# Reshaping a minibinder against a dienelactone hydrolase domain

Our target is a dienelactone hydrolase domain-containing protein: MLDTIQHRFSILEPYITAYGPSDKTPRPTVLLFHACNGVRDHIHAYARQAEALGYRAYVIDSFLPRGWDHHAAMSLVCTGLALHGYERSGDVLAAIWGLGQRPEVDADQIMLAGWSHGGWAIMDLMTEKLTRDGEARLKNPTPEPMAGVKGVFLVYPYVNFPARSNTHGWEYNPKTLAVLAKQDFLTAHSHADHIFNHLKSEGVPIERLDLDCTHCFDEDSSLHFGPLMAYDQRSHEKTVAAFEGFLKDTFI

Our starting binder has 65 residues: VSEAFILAIMIVMNALNSEVSDAIFDSGDDPDDDVEELIEFVPDVKKILLEVLKELEEEEDEEDD

Predicted complex (target, then binder):
């Protein structure tokens, strides 16, 4: 069953958290898409970083609208058993479309930021022409909102099959910064290396920050599977700095 | 369902999906029948694991009452 873009936004909208100046001045805006374990404290901290710089930020919860609490997210999404990035890419497109209509949002200055599964959703969206029913699992996709997407910030994005970047190039060339964890158990570094090198060779302006850490390195109270997924303060601080720099470089 | 069991499923699915990615990248623009067969196997594994999770979740709900 396929949602329209309007319906998809209507189910997301009550669960979107807004950050930014209290005025109605149109401003550059970052949309944040959480990892497979749902909206966590570190995502809100990144949103407040953008707010402190005078930008608008929106945290997009993809799970609460689907009725998934943290346990359901861990058992269904983190396992890879439900919700492909392709379907969630419809959430990304709907958020751009819907939030871009708000008077306080400069729809020509949009950044997408994604962690893990949220990064997969953003990357899958980049592979879509958005000209045919069913793309991004939407009845009426459209590429028009994508024109305002000026930057893509990815943090340990999931890139293995069935991520579409395994077999498809990108249809859009936003400025992109990929923060990669070299000991990422879930997303092999060599696979990320292959994909991002290929995208760069096709003209996507990609920069990388390769960190000596694991998946979920920036969430202090997340999944703790010993050395497989562990918080790393230095890598977290470097990512916070990279996010700030990327916001400033992307929005002018 | 325990965190250890969720981790075990993550490991199995990640290993399978990683093998598919390796096969895709090794084949370049010319994937063979083995790559396509591996891709088609993934839904079968997912279906099995979803049924196992569904049964375990139902058993836990009954025990909680």
């Amino acid at each position: 069953m396929l949602d329209t873009i309007q319906h998809r936004f209507s189910i997301l909208e009550p669960y979107i958290t807004a950050y930014g100046p209290s005025d109605k001045t149109p401003r550059p805006t970052v949309l944040l898409f959480h990892a497979c374990n749902g909206v966590r404290d570190h995502i809100h901290a990144y949103a407040r970083q953008a707010e402190a710089l005078g930008y608008r930020a929106y945290v997009i919860d993809s799970f609460l609208p689907r009725g998934w609490d943290h346990h359901a997210a861990m058992s269904l999404v983190c396992t890879g058993l439900a919700l492909h990035g392709y379907e969630r890419s419809g959430d990304v497109l709907a958020a751009i479309w819907g939030l871009g209509q708000r008077p306080e949002v400069d729809a020509d200055q949009i950044m997408l930021a994604g962690w893990s599964h949220g990064g997969w959703a953003i990357m899958d969206l980049m592979t879509e022409k958005l000209t045919r029913d069913g793309e991004a699992r939407l009845k009426n996709p459209t590429p028009e909102p994508m024109a305002g997407v000026k930057g893509v910030f990815l943090v340990y994005p999931y890139v293995n099959f069935p991520a579409r970047s395994n077999t498809h190039g990108w249809e859009y060339n936003p400025k992109t910064l990929a923060v990669l964890a070299k000991q990422d158990f879930l997303t092999a570094h060599s696979h990320a290396d292959h994909i991002f090198n290929h995208l760069k060779s096709e003209g996507v302006p990609i920069e990388r920050l390769d960190l000596d850490c694991t998946h979920c390195f920036d969430e202090d109270s997340s999944l703790h599977f010993g050395p497989l997924m562990a918080y790393d303060q230095r890598s977290h601080e470097k990512t916070v700095a990279a996010f700030e720099g990327f916001l400033k470089d992307t929005f002018i | 369902v325990s965190e250890a069991f969720i981790l075990a499923i993550m490991i199995v699915m990640n290993a399978l999906n990683s093998e598919v990615s390796d096969a895709i990248f090794d084949s370049g623009d010319d994937p063979d029948d083995d790559v396509e067969e591996l891709i088609e196997f993934v839904p079968d594994v997912k279906k099995i694991l979803l049924e196992v999770l569904k049964e375990l979740e139902e058993e836990e709900d009954e025990e909680d009452d």

The site runs from the target's H71 through T79, L81 and H84, and takes in F161, N166, F185, L186, H191 and H194. The binder meets it with two helices. Every structure and outcome here is computed, not measured. Each design makes several swaps in the incumbent, the best binder so far.

## I6N + M10V + S18N + K46L

We begin on the binder's first helix, where I6 rests on the target's M74 and S75, M10 lies against C78 and T79, and S18 grazes N160 and H191. On the second helix, K46 touches L81 and hydrogen-bonds to H84.

This variant is predicted to be a far worse binder than the incumbent. No reliable pose emerges, so we can only suspect the loss of nonpolar bulk and of lysine's hydrogen bond.

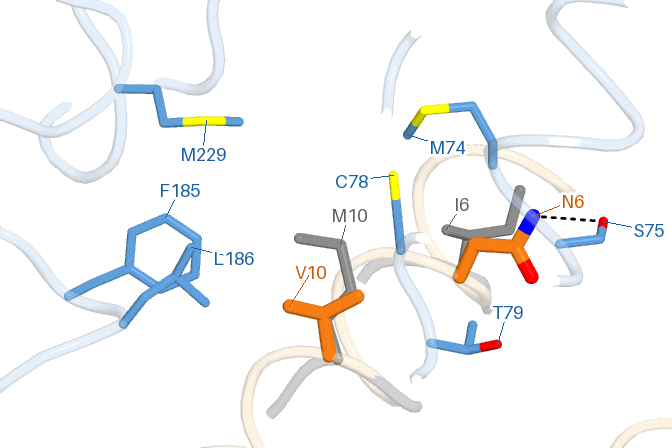
M10V and I6N near M74, S75, C78 and T79, with old side chains gray, new ones orange and target residues blue. Throughout, dashed lines are the polar contacts of just the one model drawn; some don't hold up in repeat predictions, and the text doesn't count them.

## L7Q + D22L + L53Q

The binder's L7 contacts the target's F225, D22 hydrogen-bonds to H191, and L53 leans on S75.

Predicted binding suffers badly, and the binder's placement becomes uncertain. Two greasy side chains turn polar while a hydrogen-bonding one turns greasy, and any of these could be responsible.

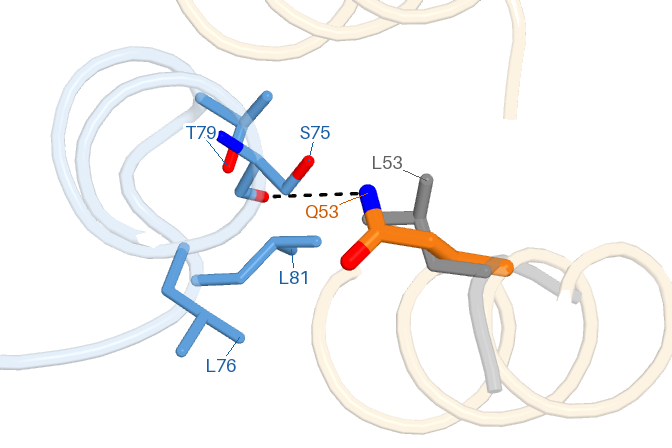
L53Q beside the target's S75, L76, T79 and L81.

## V1A + K46F + L49W + L53T

V1 brushes the target's H71. On helix two, K46 engages L81 and H84, L49 meets L81, and L53 meets S75.

The set is a large predicted loss for binding. F46 touches H84 without a hydrogen bond, W49 hardly reaches L81, and T53 has no lasting contact. The binder's I9 and M13 also leave L81, suggesting that the nonpolar cluster around it has loosened.

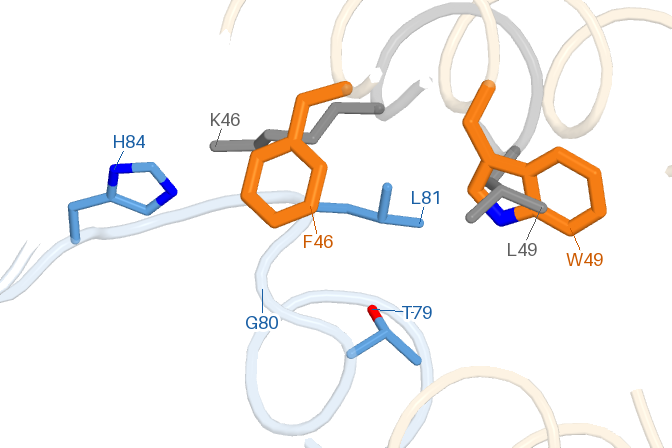
K46F and L49W near the target's L81 and H84.

## E3D + I11A + F25M + E57V

E3 and I11 only skim the target's F225 and F185, respectively. F25 spreads across N166, H191, H194 and I195, while E57 hydrogen-bonds to H71.

The binder is now expected to bind less readily. D3, A11 and V57 make no steady contact, and M25 keeps just the histidines. Nearby, the binder's S21 loses its hydrogen bond to N166. A flexible methionine may cover this patch less well than a flat ring.

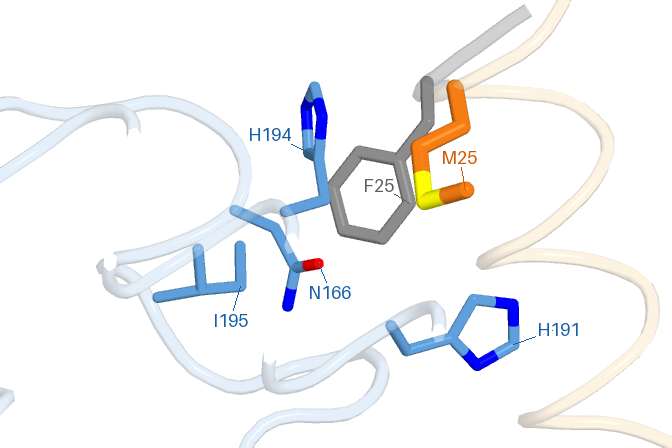
F25M among the target's N166, H191, H194 and I195.

## L7W + I9T + N17V + I39M

L7 sits against the target's F225, and I9 against T79 and L81. N17 and I39 both touch F161, with N17 also hydrogen-bonding to Y158.

We get a much worse predicted binder than the incumbent, with no dependable pose to inspect. Threonine offers less nonpolar surface and valine cannot make asparagine's hydrogen bond, but the cause stays open.

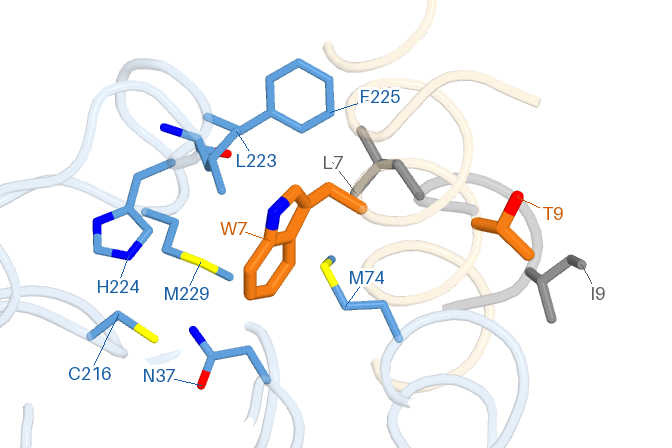
L7W and I9T, with the target's M74, H224, F225 and M229.

## M10L + D22R + F25E + K46D

M10 lies on the target's C78 and T79. D22 and F25 share H191, with F25 covering its neighbors too, and K46 hydrogen-bonds to H84.

Modelled binding suffers heavily. L10 reaches F185 and L186, but R22 loses steady contact and D46 lets go of H84. E25 hydrogen-bonds to H191 while giving up N166 and I195. With so many charges altered, we cannot judge the leucine separately.

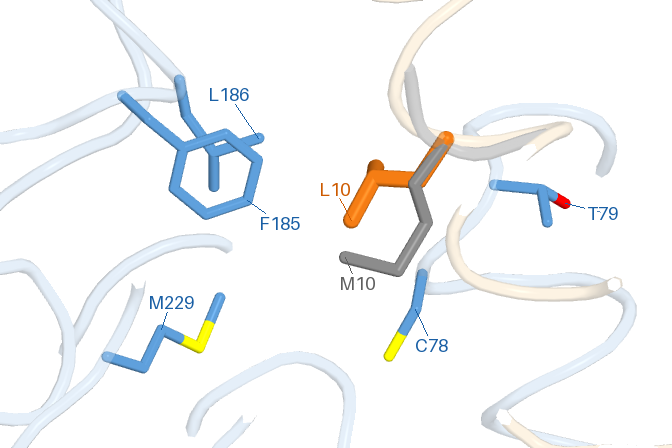
M10L near the target's C78, T79, F185 and L186.

## I9Y + M13Q + L50I + E57L

I9 and M13 both press on the target's T79 and L81. L50 joins them at L81, and E57 bonds to H71.

This is a large loss for computed binding. I50 holds L81, but Y9 and Q13 both abandon it, and L57 merely brushes S75. Q13 does hydrogen-bond to the T79 backbone, which may be poor compensation for uncovering a leucine.

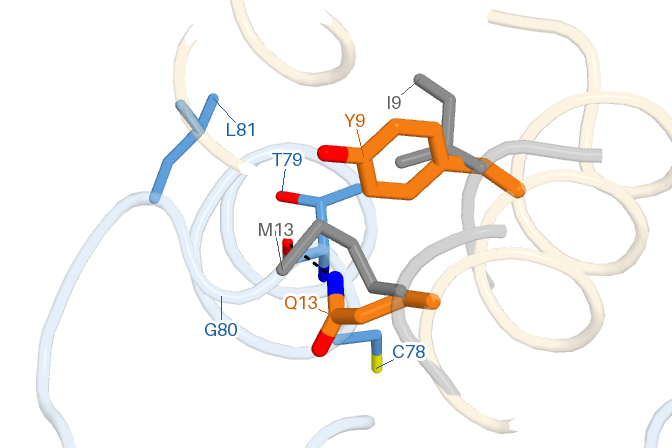
M13Q and I9Y beside the target's T79 and L81.

## I9V + N17H + V42T

I9 spans the target's T79 and L81, N17 engages Y158 and F161, and V42 rests on F161.

With these swaps, the binder is predicted to bind less readily. Yet H17 keeps the Y158 hydrogen bond and adds the F161 backbone and P162, while T42 stays on F161. The visible loss is that the shorter V9 misses L81, a plausible though unproven cause.

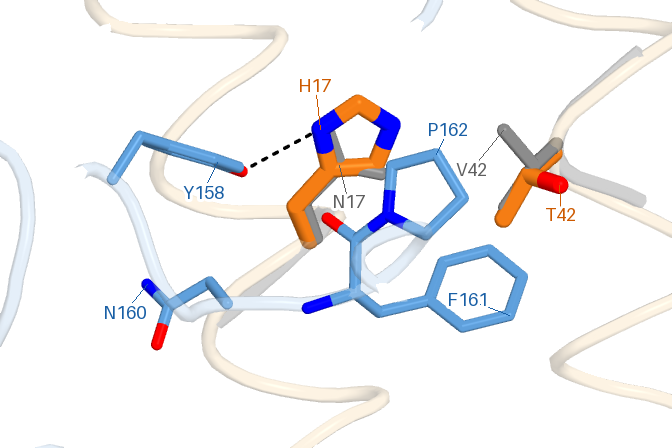
N17H and V42T around the target's Y158, F161 and P162.

## V1A + S18I + F25L

V1 has light contact with the target's H71, and S18 with N160 and H191. F25 covers the patch from N166 to I195.

Against this target, the variant is a far worse binder than the incumbent in the prediction. A1 leaves H71 and I18 settles on H191, while L25 retains only H194. The S21–N166 hydrogen bond disappears again, hinting that the ring also steadies its neighbors.

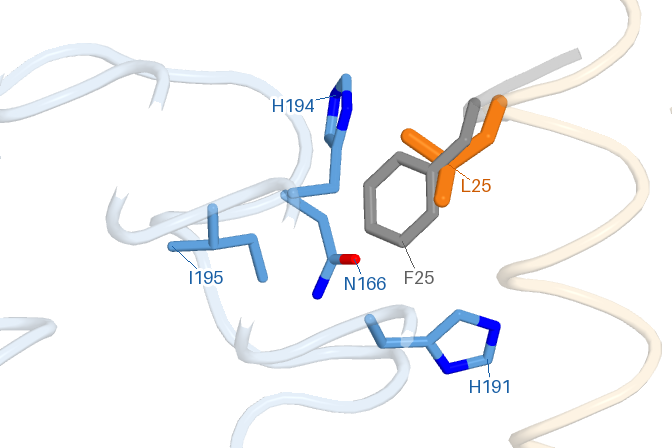
F25L facing the target's N166, H191, H194 and I195.

## M10F + N14T + P43N + K54L

M10 contacts the target's C78 and T79. N14 touches L186 and hydrogen-bonds to the F185 backbone. P43 and K54 have no steady partners.

Predicted binding improves, and all four swaps enter the new incumbent. F10 trades its old partners for F185, L186 and M229, and T14 nestles against F185 and L186 without the hydrogen bond. N43 and L54 only graze the target. Better coverage of this nonpolar patch is a likely explanation, though no swap is tested alone.

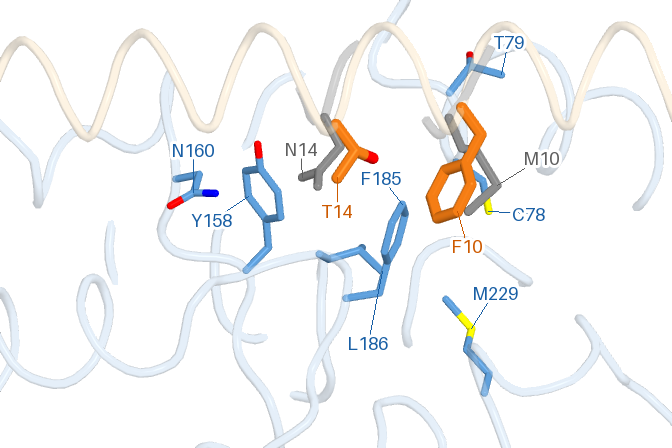
M10F and N14T near the target's F185, L186 and M229.

## I9F + K46L + E57D

In this incumbent, I9 still meets the target's T79 and L81. K46 lies along L81 and H84, hydrogen-bonding to the latter, and E57 bonds to H71.

The combination is a large predicted loss, with no trustworthy pose. Leucine again removes the polar tip at 46, but the bulkier F9 is a suspect too.

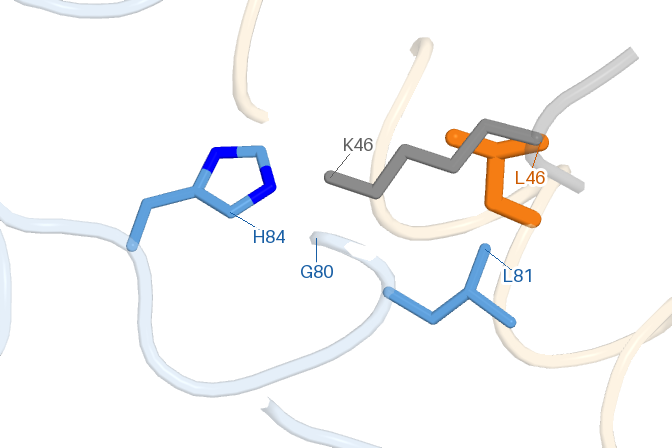
K46L beside the target's G80, L81 and H84.

## V1A + K46R + L53I

V1 skims the target's H71, K46 holds L81 and H84, and L53 rests on S75.

The binder is now expected to bind more readily, so this becomes the incumbent, with all three swaps carried forward. A1 still skims H71. R46 lies against L81 and H84 and moves its hydrogen bond to the L81 backbone, while I53 adds L81 to its S75 contact. Together they seem to enclose that leucine more fully.

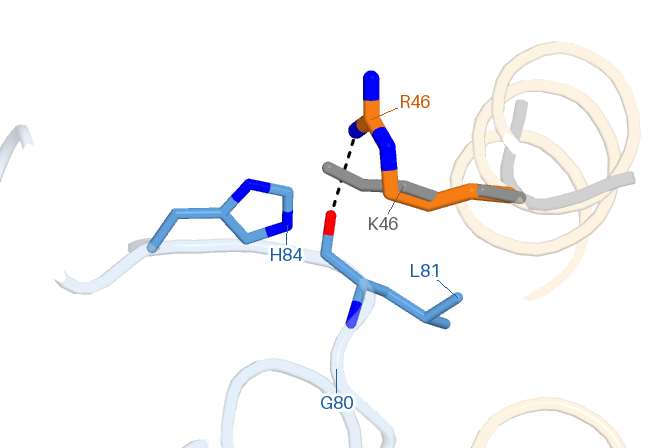
K46R next to the target's G80, L81 and H84.

## S18K + D29S + P31I

S18 lightly touches the target's N160 and H191. D29 and P31 sit in the binder's loop without lasting target contact.

This variant is predicted to be about as good a binder as the incumbent, which stays. K18 hydrogen-bonds to the F185 backbone, S29 remains free, and I31 brushes T167. Meanwhile F10 loses M229, so gains and losses may cancel.

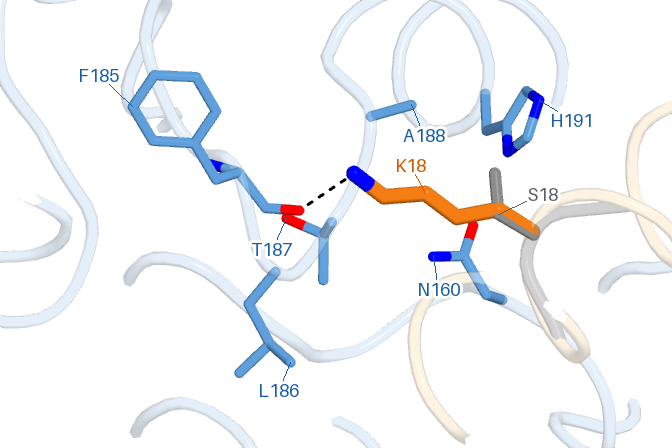
S18K near the target's N160, F185 and H191.

## S18K + D22S + E57D

S18 again starts near the target's N160 and H191. D22 hydrogen-bonds to H191, and E57 to H71.

Computed binding is essentially unaffected, and we keep the incumbent. K18 finds the F185 backbone, L186 and T187. S22 preserves the H191 bond, suggesting that charge is optional there. D57 only grazes H71 and S75, so that hydrogen bond looks dispensable, at least alongside these swaps.

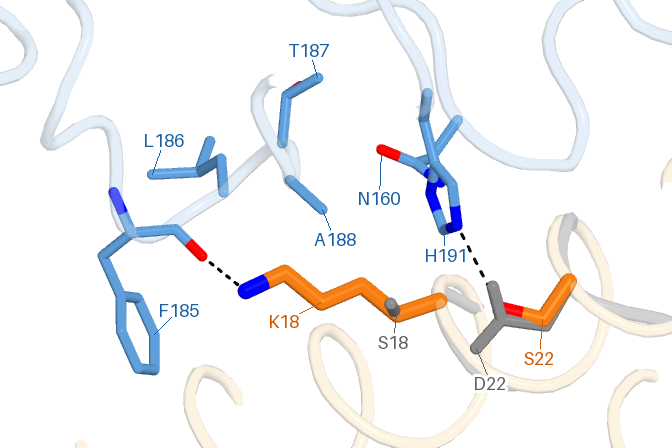
S18K and D22S with the target's F185, L186, T187 and H191.

## I11M + F25M + L49P + L50I

I11 brushes the target's F185, F25 covers N166, H191, H194 and I195, and L49 and L50 both meet L81.

These swaps are a large loss for predicted binding. M11 gains a hold on F185 and L228, and P49 and I50 keep L81. But M25 again retains only the histidines, and the S21–N166 bond goes. Proline may also strain the second helix.

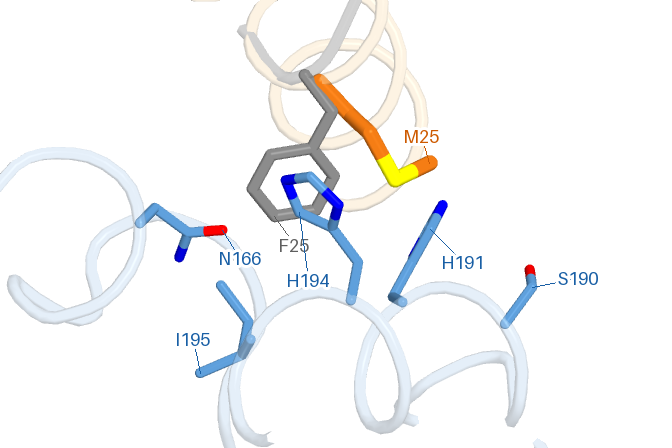
F25M beside the target's N166, H191, H194 and I195.

## A1L + I9L + S21G + I24V

A1 grazes the target's H71, I9 contacts T79 and L81, and I24 touches T167. S21 sits against N160 and hydrogen-bonds to N166 and the F161 backbone.

The binder is now predicted to bind far less readily. L1 stays peripheral, L9 misses L81, V24 scarcely reaches T167, and G21 loses serine's hydrogen bonds. Glycine also tends to destabilize helices, which may compound the damage.

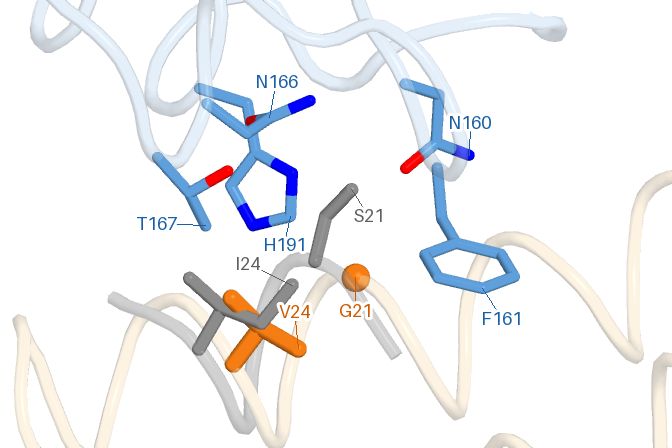
S21G and I24V near the target's N160, F161, N166 and T167.

## What this target wants

The best design carries V1A + M10F + N14T + P43N + K46R + L53I + K54L. It has a confidently modelled interface and is predicted to bind better than the start.

Its sequence is: ASEAFILAIFIVMTALNSEVSDAIFDSGDDPDDDVEELIEFVNDVRKILLEVILELEEEEDEEDD

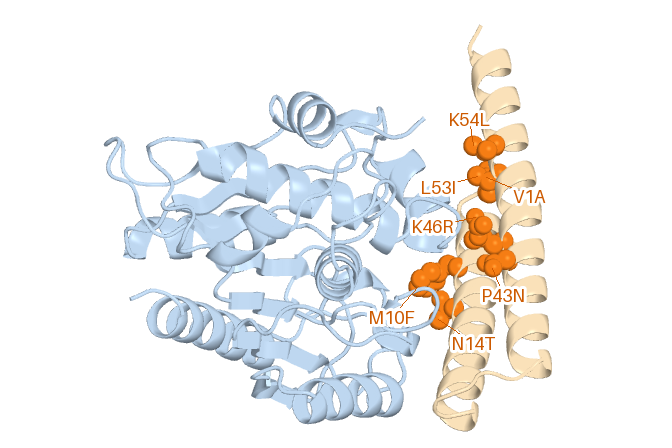
The whole final complex, with the target pale blue, the binder pale orange and side chains that differ from the start as orange spheres.

The predictions favor nonpolar side chains around the target's L81, supplied by the binder's I9, M13, L49, L50 and I53, with a long, positively charged hydrogen-bond donor at 46. They favor an aromatic ring at 10, together with T14, against F185 and L186. At the target's F161, the binder supplies N17, V20 and I39. Next door, the predictions favor a small hydrogen-bonding serine at 21, a polar partner for H191 at 22, and phenylalanine at 25. Position 18 tolerates lysine, and the loop's 29 and 31 appear to have some latitude.

Because swaps come in groups, the warnings rest on patterns. Every design that replaces I9 or F25, or puts a hydrophobic or acidic residue at 46, fares worse in the predictions. Avoid those changes, be wary of proline or glycine inside the helices, and do not count on a new hydrogen bond to repay lost packing.